Designing a minibinder against a ChrR-like cupin

The starting design is a helical minibinder of 91 residues: NKYVDQLKEKIKDVKNPEERLDKMVGHLLDVAADLFLNGTDEEFDREMAELYIGLKKKYGNKSPEMKKFFDAVSTKKFVKMMRRFVRRVFN

Its target is a ChrR-like cupin domain-containing protein from Thermoactinomycetaceae: MNKPYVIRHSERDHIPMGHGVKISYLRKCADDYSILLQMDAQGQFPVHHDIGGKEIFVIDGEITVGKEKLNRGDYYYLPLGTNSPVTTSTGCTLLISSMKSM

Backbone model:
């Protein structure tokens, strides 16, 4: 059972994932999740294979996903079973969501 | 510890170190939700701390990623983080 909730910017917990990447879980229900991912300049993050598709939204900075370059405000959809490493030259902040129905 | 065994099964075929850490963190969140919904505050604190300590012993030196995670997040900080998250999400 879920109710509406807020996570304020100042209240986020950051989990270090190595290689200049930290994540904050915003939503988690079994295999469905939303995370805020922050990555240092020259960083990379392998997008893991999951049981659901992924949405990537660029909140700040720029990234390269596969052959695509994405800037603030851009959206990328990654279907189930695809692997597209994410890199950034400048550093970035991303919203990443995963859901089985994607 | 049953939760350590559960994690071992979840990651037995996962070779990428970053993916292993990600699955470990996800598992810890799943256990936190279960303990929050089904136990007392004392059981939550005790079981989460014991689990974190056990995972640190088993995995803390298995990769640079794991070591950096456990060095950066103390047991007390970890339990506080998990409780804050589940109170927000599962209230």
């Amino acid at each position: 059972m879920n109710k509406p909730y807020v996570i304020r910017h100042s209240e986020r917990d950051h989990i270090p994932m190595g290689h200049g990447v930290k994540i904050s879980y915003l939503r988690k229900c079994a295999d469905d999740y939303s995370i805020l991912l922050q990555m240092d300049a020259q960083g990379q993050f392998p997008v893991h294979h999951d049981i659901g598709g992924k949405e990537i939204f660029v909140i700040d900075g720029e990234i390269t996903v596969g052959k695509e370059k994405l800037n603030r405000g851009d959206y990328y959809y990654l279907p189930l079973g695809t692997n597209s490493p994410v890199t950034t030259s400048t550093g970035c902040t991303l919203l990443i969501s995963s859901m089985k129905s994607m | 510890n049953k939760y350590v065994d559960q994690l071992k099964e979840k990651i037995k075929d996962v070779k990428n170190p970053e993916e292993r850490l990600d699955k470990m963190v996800g598992h810890l969140l799943d256990v936190a939700a279960d303990l929050f919904l089904n136990g007392t505050d004392e059981e939550f604190d005790r079981e989460m701390a014991e689990l974190y300590i056990g995972l640190k012993k088993k995995y803390g030196n298995k990769s640079p990623e794991m070591k950096k995670f456990f060095d950066a997040v103390s047991t007390k900080k970890f339990v506080k983080m998990m409780r804050r998250f589940v109170r927000r999400v599962f209230n």

All structures and binding effects described here are computed, not measured, and may be mistaken.

The binder lays helix 2 across the target's strands. Its Leu21 and Val25 rest on target Met17 and Ile15, its Leu29 meets Tyr25 and Lys28, and its Glu19 and Asp22 reach the loop at His48. Helix 4 lies near target Pro16 and His19, while helix 5 runs from target Asp13 toward Ile7 and Tyr5. This design is the first running best.

Problem 1. What does the replacement Asp30Tyr, in binder helix 2, do to predicted binding?

Solution. The variant is expected to be a much weaker binder and is dropped. Asp30 forms a salt bridge with target Lys28, whereas the tyrosine version cannot be placed reliably on the target. A bulky, neutral ring probably substitutes poorly for a short polar partner of the lysine.

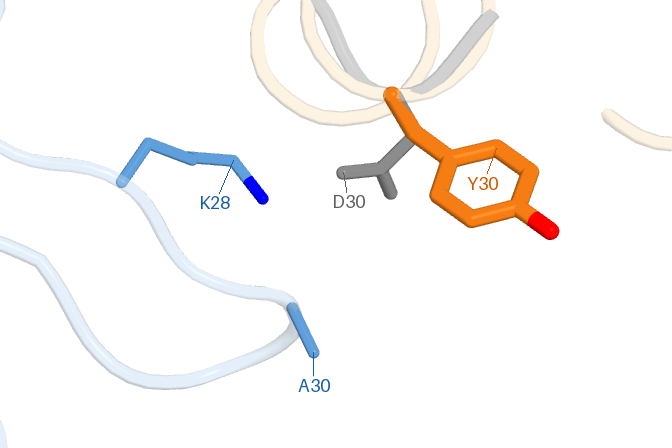
Asp30Tyr is laid onto the earlier pose, with the old side chain in gray, the new one in orange, and target Lys28 and Ala30 in blue. Throughout, dashed lines are the polar contacts of just the one model drawn; the discussion ignores those that don't recur across predictions.

Problem 2. How does Glu19Tyr, near the start of helix 2, compare with the running best?

Solution. The two come out about level in the prediction, so Glu19 stays. Both residues lean on target His48, and the tyrosine adds hydrogen bonds to target Asp50 and the His49 backbone. These bring no clear benefit, perhaps because they merely replace bonds to water.

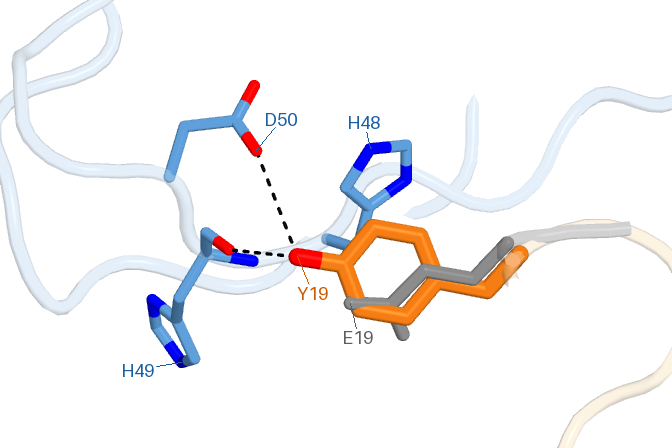
Glu19Tyr is shown with target His48, His49 and Asp50.

Problem 3. What follows from Asp30Asn in helix 2?

Solution. This design falls far behind in the prediction and is not kept. Asparagine has the size of aspartate but lacks the charge for the salt bridge to target Lys28, and no dependable bound arrangement emerges. The starting interface seems to rely on that charge pair.

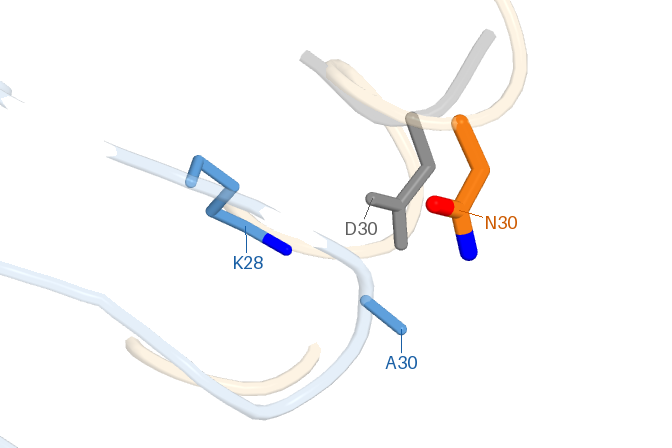
Asp30Asn is overlaid on the earlier pose beside target Lys28 and Ala30.

Problem 4. Does Asn91Asp, at the binder's C-terminal tip, make a difference?

Solution. A weaker binder is expected, so Asn91 remains. The asparagine only grazes target Lys3. An acid might seem a natural match for that lysine, yet the variant's position on the target becomes uncertain. So faint a contact does not explain the loss.

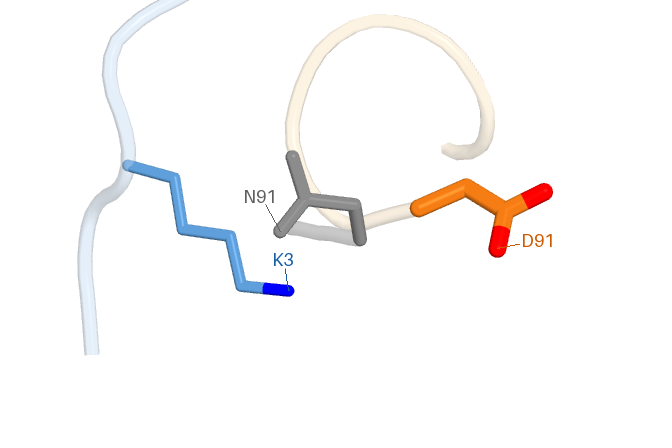
Asn91Asp appears with target Lys3.

Problem 5. How does the design fare with Leu29Glu in helix 2?

Solution. It comes out far behind in the prediction and is set aside. Leu29 lies against target Tyr25 and Lys28, while the glutamate variant finds no convincing fit. Despite the lysine's positive tip, its hydrocarbon stem and the tyrosine ring probably form a patch that prefers a nonpolar partner.

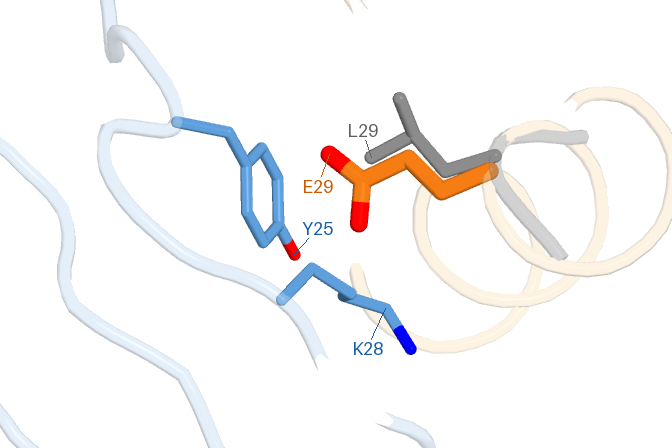
Leu29Glu is placed on the earlier pose next to target Tyr25 and Lys28.

Problem 6. What about Leu29Ser at the same position?

Solution. This variant is expected to be a weaker binder, and leucine stays. Again the complex cannot be modelled with confidence. Serine is likely too small and polar to cover target Tyr25 and Lys28, though it may cost less than glutamate because it buries no charge.

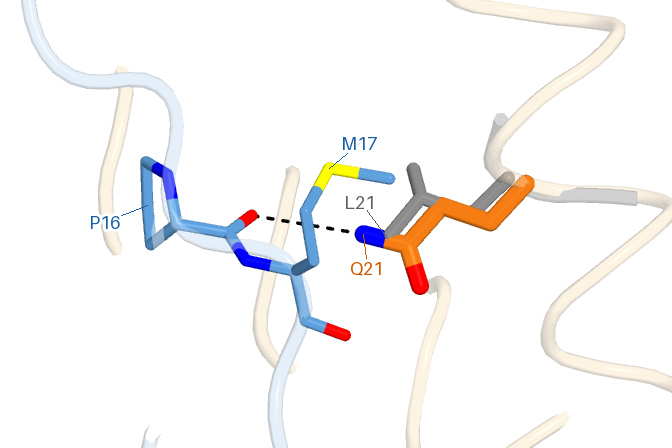
Leu29Ser is superimposed on the earlier pose with target Tyr25 and Lys28.

Problem 7. What is the effect of Leu21Gln in helix 2?

Solution. The prediction puts it behind, leaving the running best unchanged. Leu21 presses on target Met17, and with glutamine the binder has no well-defined placement. A polar amide presumably makes a poorer neighbour for the greasy methionine.

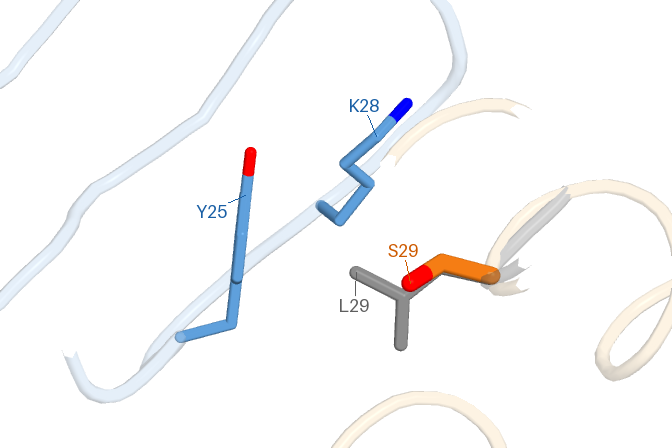
Leu21Gln is drawn beside target Pro16 and Met17.

Problem 8. Where does Asp22Phe, also in helix 2, leave the design?

Solution. It is expected to be a much stronger binder and becomes the running best. Asp22 rests only on target His48, whereas Phe22 keeps that contact and reaches Met17, Ile23 and Tyr33. The ring appears to fill a largely hydrophobic pocket that a short, charged side chain cannot use. Nearby, binder Glu19 gains hydrogen bonds to the side chain and backbone of target His49, and binder Lys23 also bonds to that backbone.

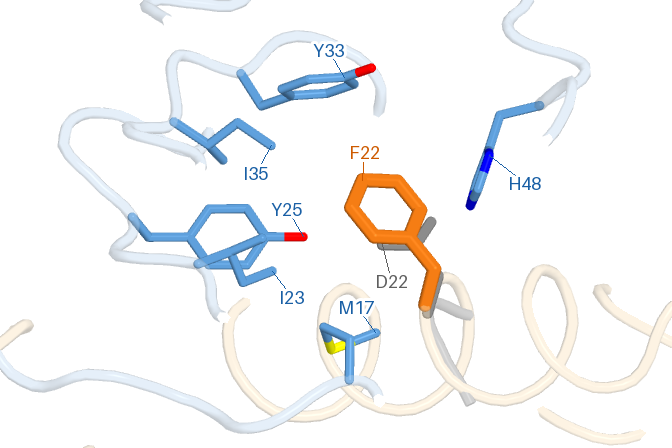
Asp22Phe is shown among target Met17, Ile23, Tyr25, Tyr33, Ile35 and His48.

Problem 9. With Phe22 in place, what comes of Gly26Trp and Leu29Trp in helix 2, together with Asn91Asp at the tip?

Solution. The combination lands far behind in the prediction and is discarded. Gly26 hardly reaches target Tyr25 and Lys28, but Trp26 lies against both and against Tyr33, which binder Phe22 no longer touches. Trp29 keeps the leucine's partners, Asp91 still only brushes target Lys3, and binder Asp30 loses a hydrogen bond to the target Ala30 backbone. Two large rings may crowd the helix, although Asn91Asp, unfavorable in round 4, could share the blame.

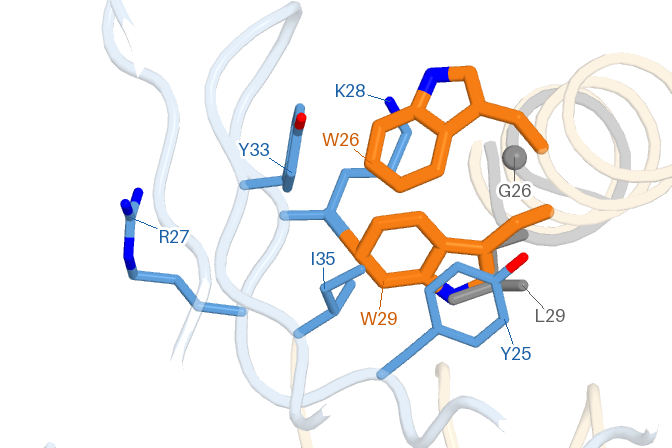
Gly26Trp and Leu29Trp appear with target Tyr25, Arg27, Lys28, Tyr33 and Ile35.

Problem 10. How does Met81Gln in helix 5 turn out?

Solution. The result is expected to be a weaker binder, so Met81 is retained. Either side chain sits against target Asp13, but contacts shift elsewhere. Binder Val73 leaves target Pro16 and binder Asp30 loses its bond to Ala30, while helix 5 picks up contacts with target Met1 and Tyr5. The more polar glutamine may alter how the binder settles, though the local contact offers no clear cause.

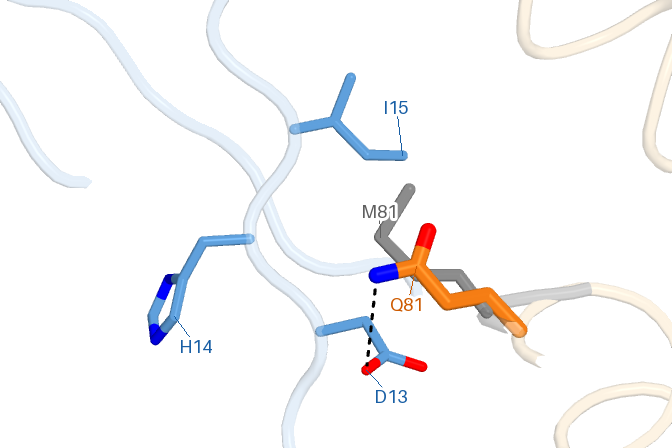
Met81Gln is pictured with target Asp13, His14 and Ile15.

Problem 11. What happens when Phe22Trp and Gly26Ala in helix 2 are joined by Val89Arg in helix 5?

Solution. Together they come out behind in the prediction, and none is kept. Trp22 holds the phenylalanine's partners and adds target Ile35 and Phe45. Ala26, like glycine, scarcely meets the target, and Arg89 takes over the valine's contact with target Tyr5. However, binder Lys23 and Asp30 lose their hydrogen bonds to the target backbone, and binder Phe85 parts from Leu26. Extra bulk may displace helix 2, but no single replacement can be blamed.

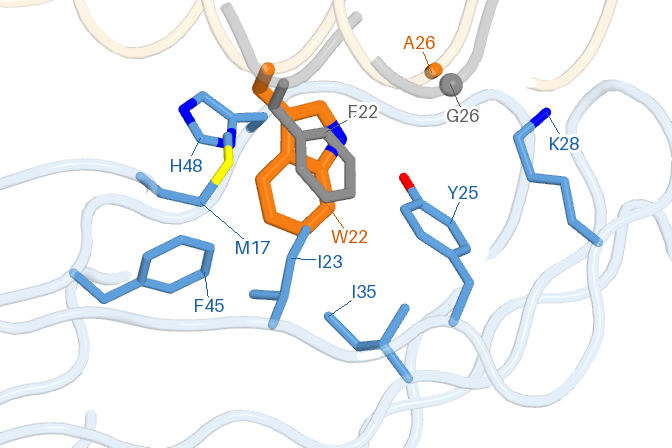
Phe22Trp and Gly26Ala are shown with target Met17, Ile23, Tyr25, Lys28, Ile35, Phe45 and His48.

Problem 12. How do Leu29Phe and Asp30Phe in helix 2 perform alongside Phe69Leu in helix 4?

Solution. A much weaker binder is expected, and the running best stands. No trustworthy pose is found. Beforehand, Leu29 covers target Tyr25 and Lys28, Asp30 bonds to Lys28 and the Ala30 backbone, and Phe69 touches target Ile15. Phenylalanine can make neither of the aspartate's bonds, a plausible cause given round 1, but the other replacements may contribute.

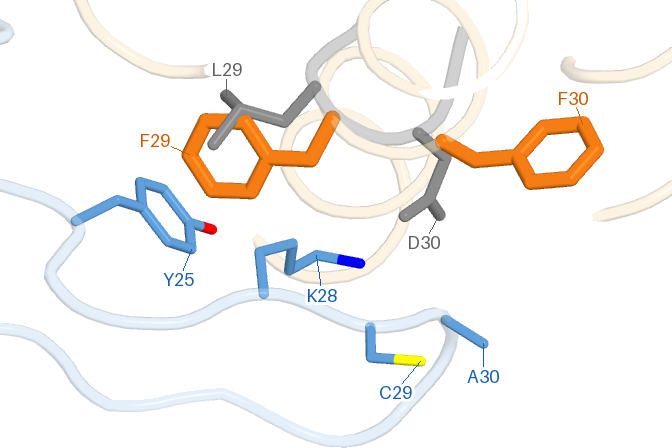
Leu29Phe and Asp30Phe are laid onto the earlier pose near target Tyr25, Lys28, Cys29 and Ala30.

Problem 13. What do Arg20Gln and Val25Ile in helix 2, plus Phe69Tyr in helix 4, produce?

Solution. The set finishes far behind in the prediction and is dropped. Position 20 has no lasting target contact before or after. Ile25 and Tyr69 both stay on target Ile15, and Ile25 also reaches target Tyr25. Binder Glu18 trades target His19 and Pro46 for Met17, and binder Glu19 stops resting against His49. This suggests a shifted helix, but with other contacts gained, the size of the loss is unexplained.

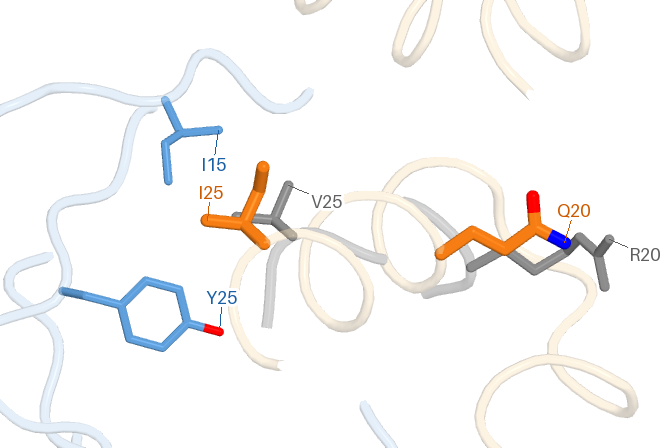
Val25Ile and Arg20Gln are drawn with target Ile15 and Tyr25.

Problem 14. Where does the loop replacement Asn16Tyr rank when combined with Lys23His and Leu29Ile in helix 2?

Solution. Predicted binding is essentially unchanged, and the replacements are not adopted. Asn16 skims target Pro46, while Tyr16 finds no steady partner. His23 gives up the lysine's bond to the target His49 backbone, and binder Arg88 gains contacts with target Tyr5 and Val6. Ile29 still covers target Tyr25 and Lys28, suggesting that this patch accepts a similar aliphatic side chain, although opposing effects could be cancelling.

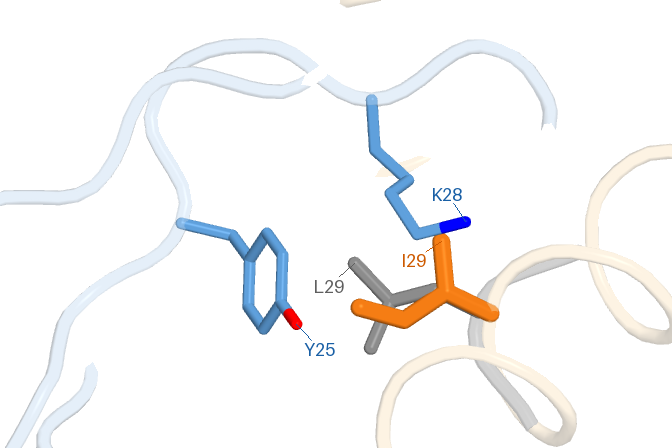
Leu29Ile is seen beside target Tyr25 and Lys28.

Problem 15. What does the charge reversal Lys68Glu in helix 4 do?

Solution. It roughly ties in the prediction, so the running best is unchanged. Lys68 has no consistent partner, and Glu68 only brushes target Pro16, Gly18 and His19. The position probably lies too far out on the rim for its charge alone to matter much.

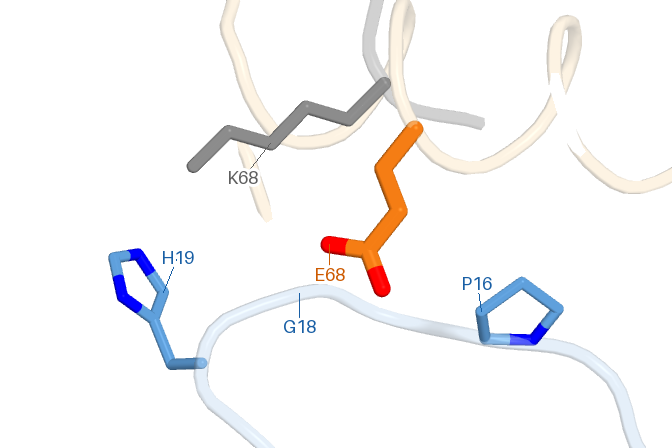
Lys68Glu appears with target Pro16, Gly18 and His19.

Problem 16. How does a design with Phe22Ile and Asp30Glu in helix 2 and Arg88Glu in helix 5 compare?

Solution. It is expected to be a far weaker binder and is rejected. Its placement is unreliable, and each replacement offers a possible reason. Isoleucine may underfill the pocket that Phe22 occupies, and the longer Glu30 may misalign the bonds to target Lys28 and Ala30. Arg88 forms a salt bridge with target Glu11, which Glu88 would instead repel.

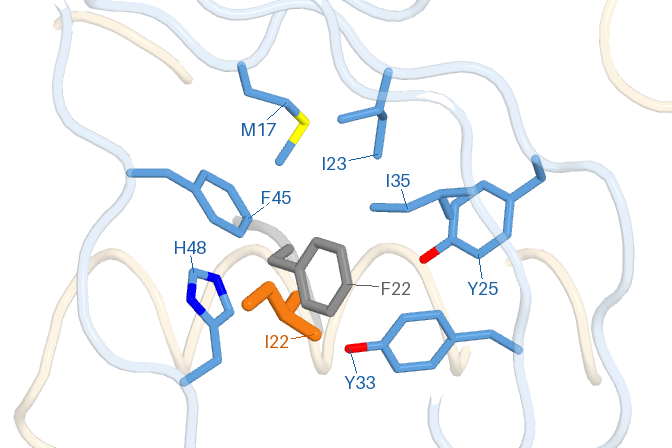
Phe22Ile is overlaid on the earlier pose among target Met17, Ile23, Tyr25, Tyr33, Ile35, Phe45 and His48.

Problem 17. What results from Asp30Asn in helix 2 with Glu65Arg and Lys68Glu in helix 4?

Solution. This design comes out ahead in the prediction and becomes the running best, with all three replacements. Asn30 exchanges the salt bridge to target Lys28 for a hydrogen bond, keeps the bond to the Ala30 backbone and now nestles against Ala30. Arg65 hydrogen-bonds to target His19, as glutamate does, and also lies along Gly18 and His19, while binder Glu18 leaves His19. Glu68 hardly reaches target Gly18.

Asp30Asn alone is very costly in round 3. Perhaps Phe22 now anchors the helix well enough for a neutral hydrogen bond to serve, though the gain belongs to the set as a whole.

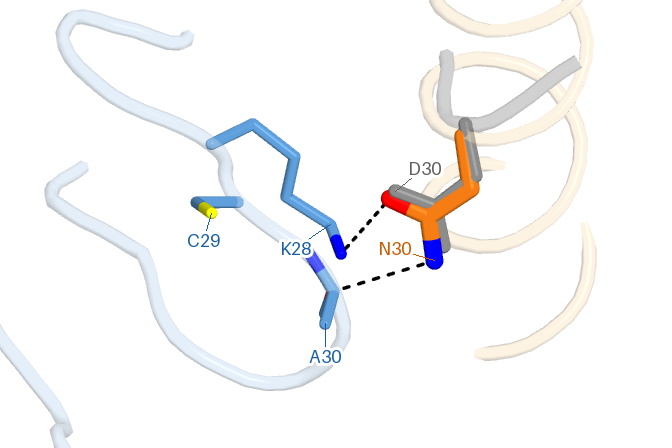
Asp30Asn is shown with target Lys28, Cys29 and Ala30.

Problem 18. What happens when Arg65Glu restores the original residue in helix 4?

Solution. The variant is expected to bind about as well, and Arg65 stays. Glu65 still touches and hydrogen-bonds to target His19, though it misses Gly18. Arginine therefore seems unnecessary for the previous gain. Since Lys68Glu alone changes little, Asn30 is a plausible contributor, but it is never tested alone in the Phe22 design.

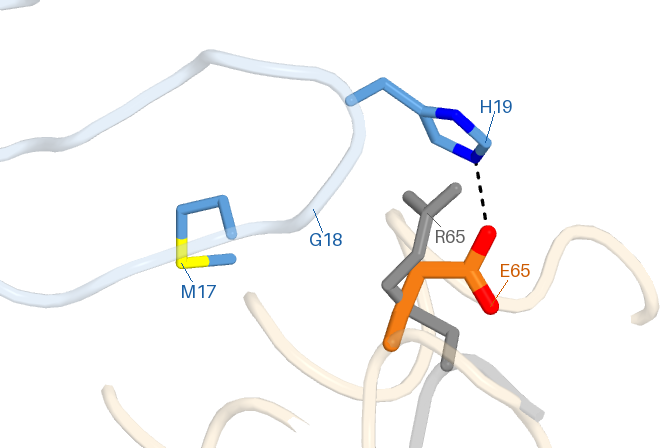
Arg65Glu is drawn with target Met17, Gly18 and His19.

The overall best is the design from round 17, which carries Asp22Phe, Asp30Asn, Glu65Arg and Lys68Glu. It has a confidently modelled interface and is expected to be a much stronger binder than the start.

Its sequence is: NKYVDQLKEKIKDVKNPEERLFKMVGHLLNVAADLFLNGTDEEFDREMAELYIGLKKKYGNKSPRMKEFFDAVSTKKFVKMMRRFVRRVFN

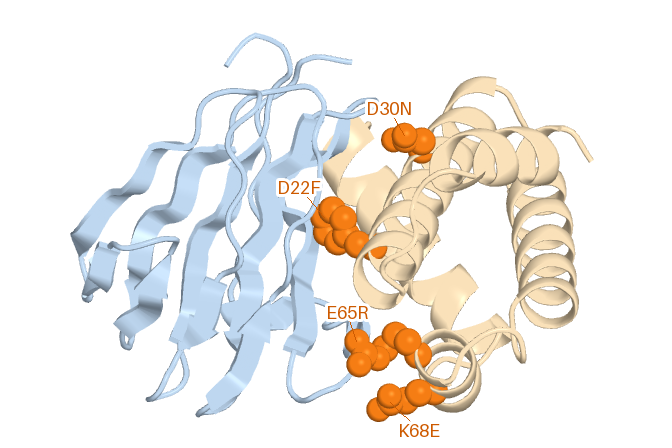
The whole final complex shows the target in pale blue and the binder in pale orange, with side chains that differ from the start as orange spheres.

Against this target, the predictions favor a hydrophobic face on binder helix 2 with polar contacts at either end. The clearest preference is for phenylalanine at position 22, among target Met17, Ile23, Tyr33, Ile35 and His48. Leucine suits position 21 against target Met17, and leucine or possibly isoleucine suits position 29 over target Tyr25 and Lys28. Position 30 does best with a short polar partner for target Lys28: aspartate in the starting interface, with asparagine also serving in the final one. Helix 5 supplies a second surface, with Met81 on target Asp13 and Ile15, Phe85 along target Tyr25 to Lys28, and Arg84 and Arg88 paired with target Asp13 and Glu11. Binder positions 65 and 68 tolerate either charge.

The predictions disfavor polar replacements at binder positions 21, 29 and 81, an aromatic ring at 30 and aspartate at 91. Less certainly, since the evidence comes from combined replacements, they also argue against added bulk at 25, 26 and 29 and against exchanging Phe22 for tryptophan or isoleucine.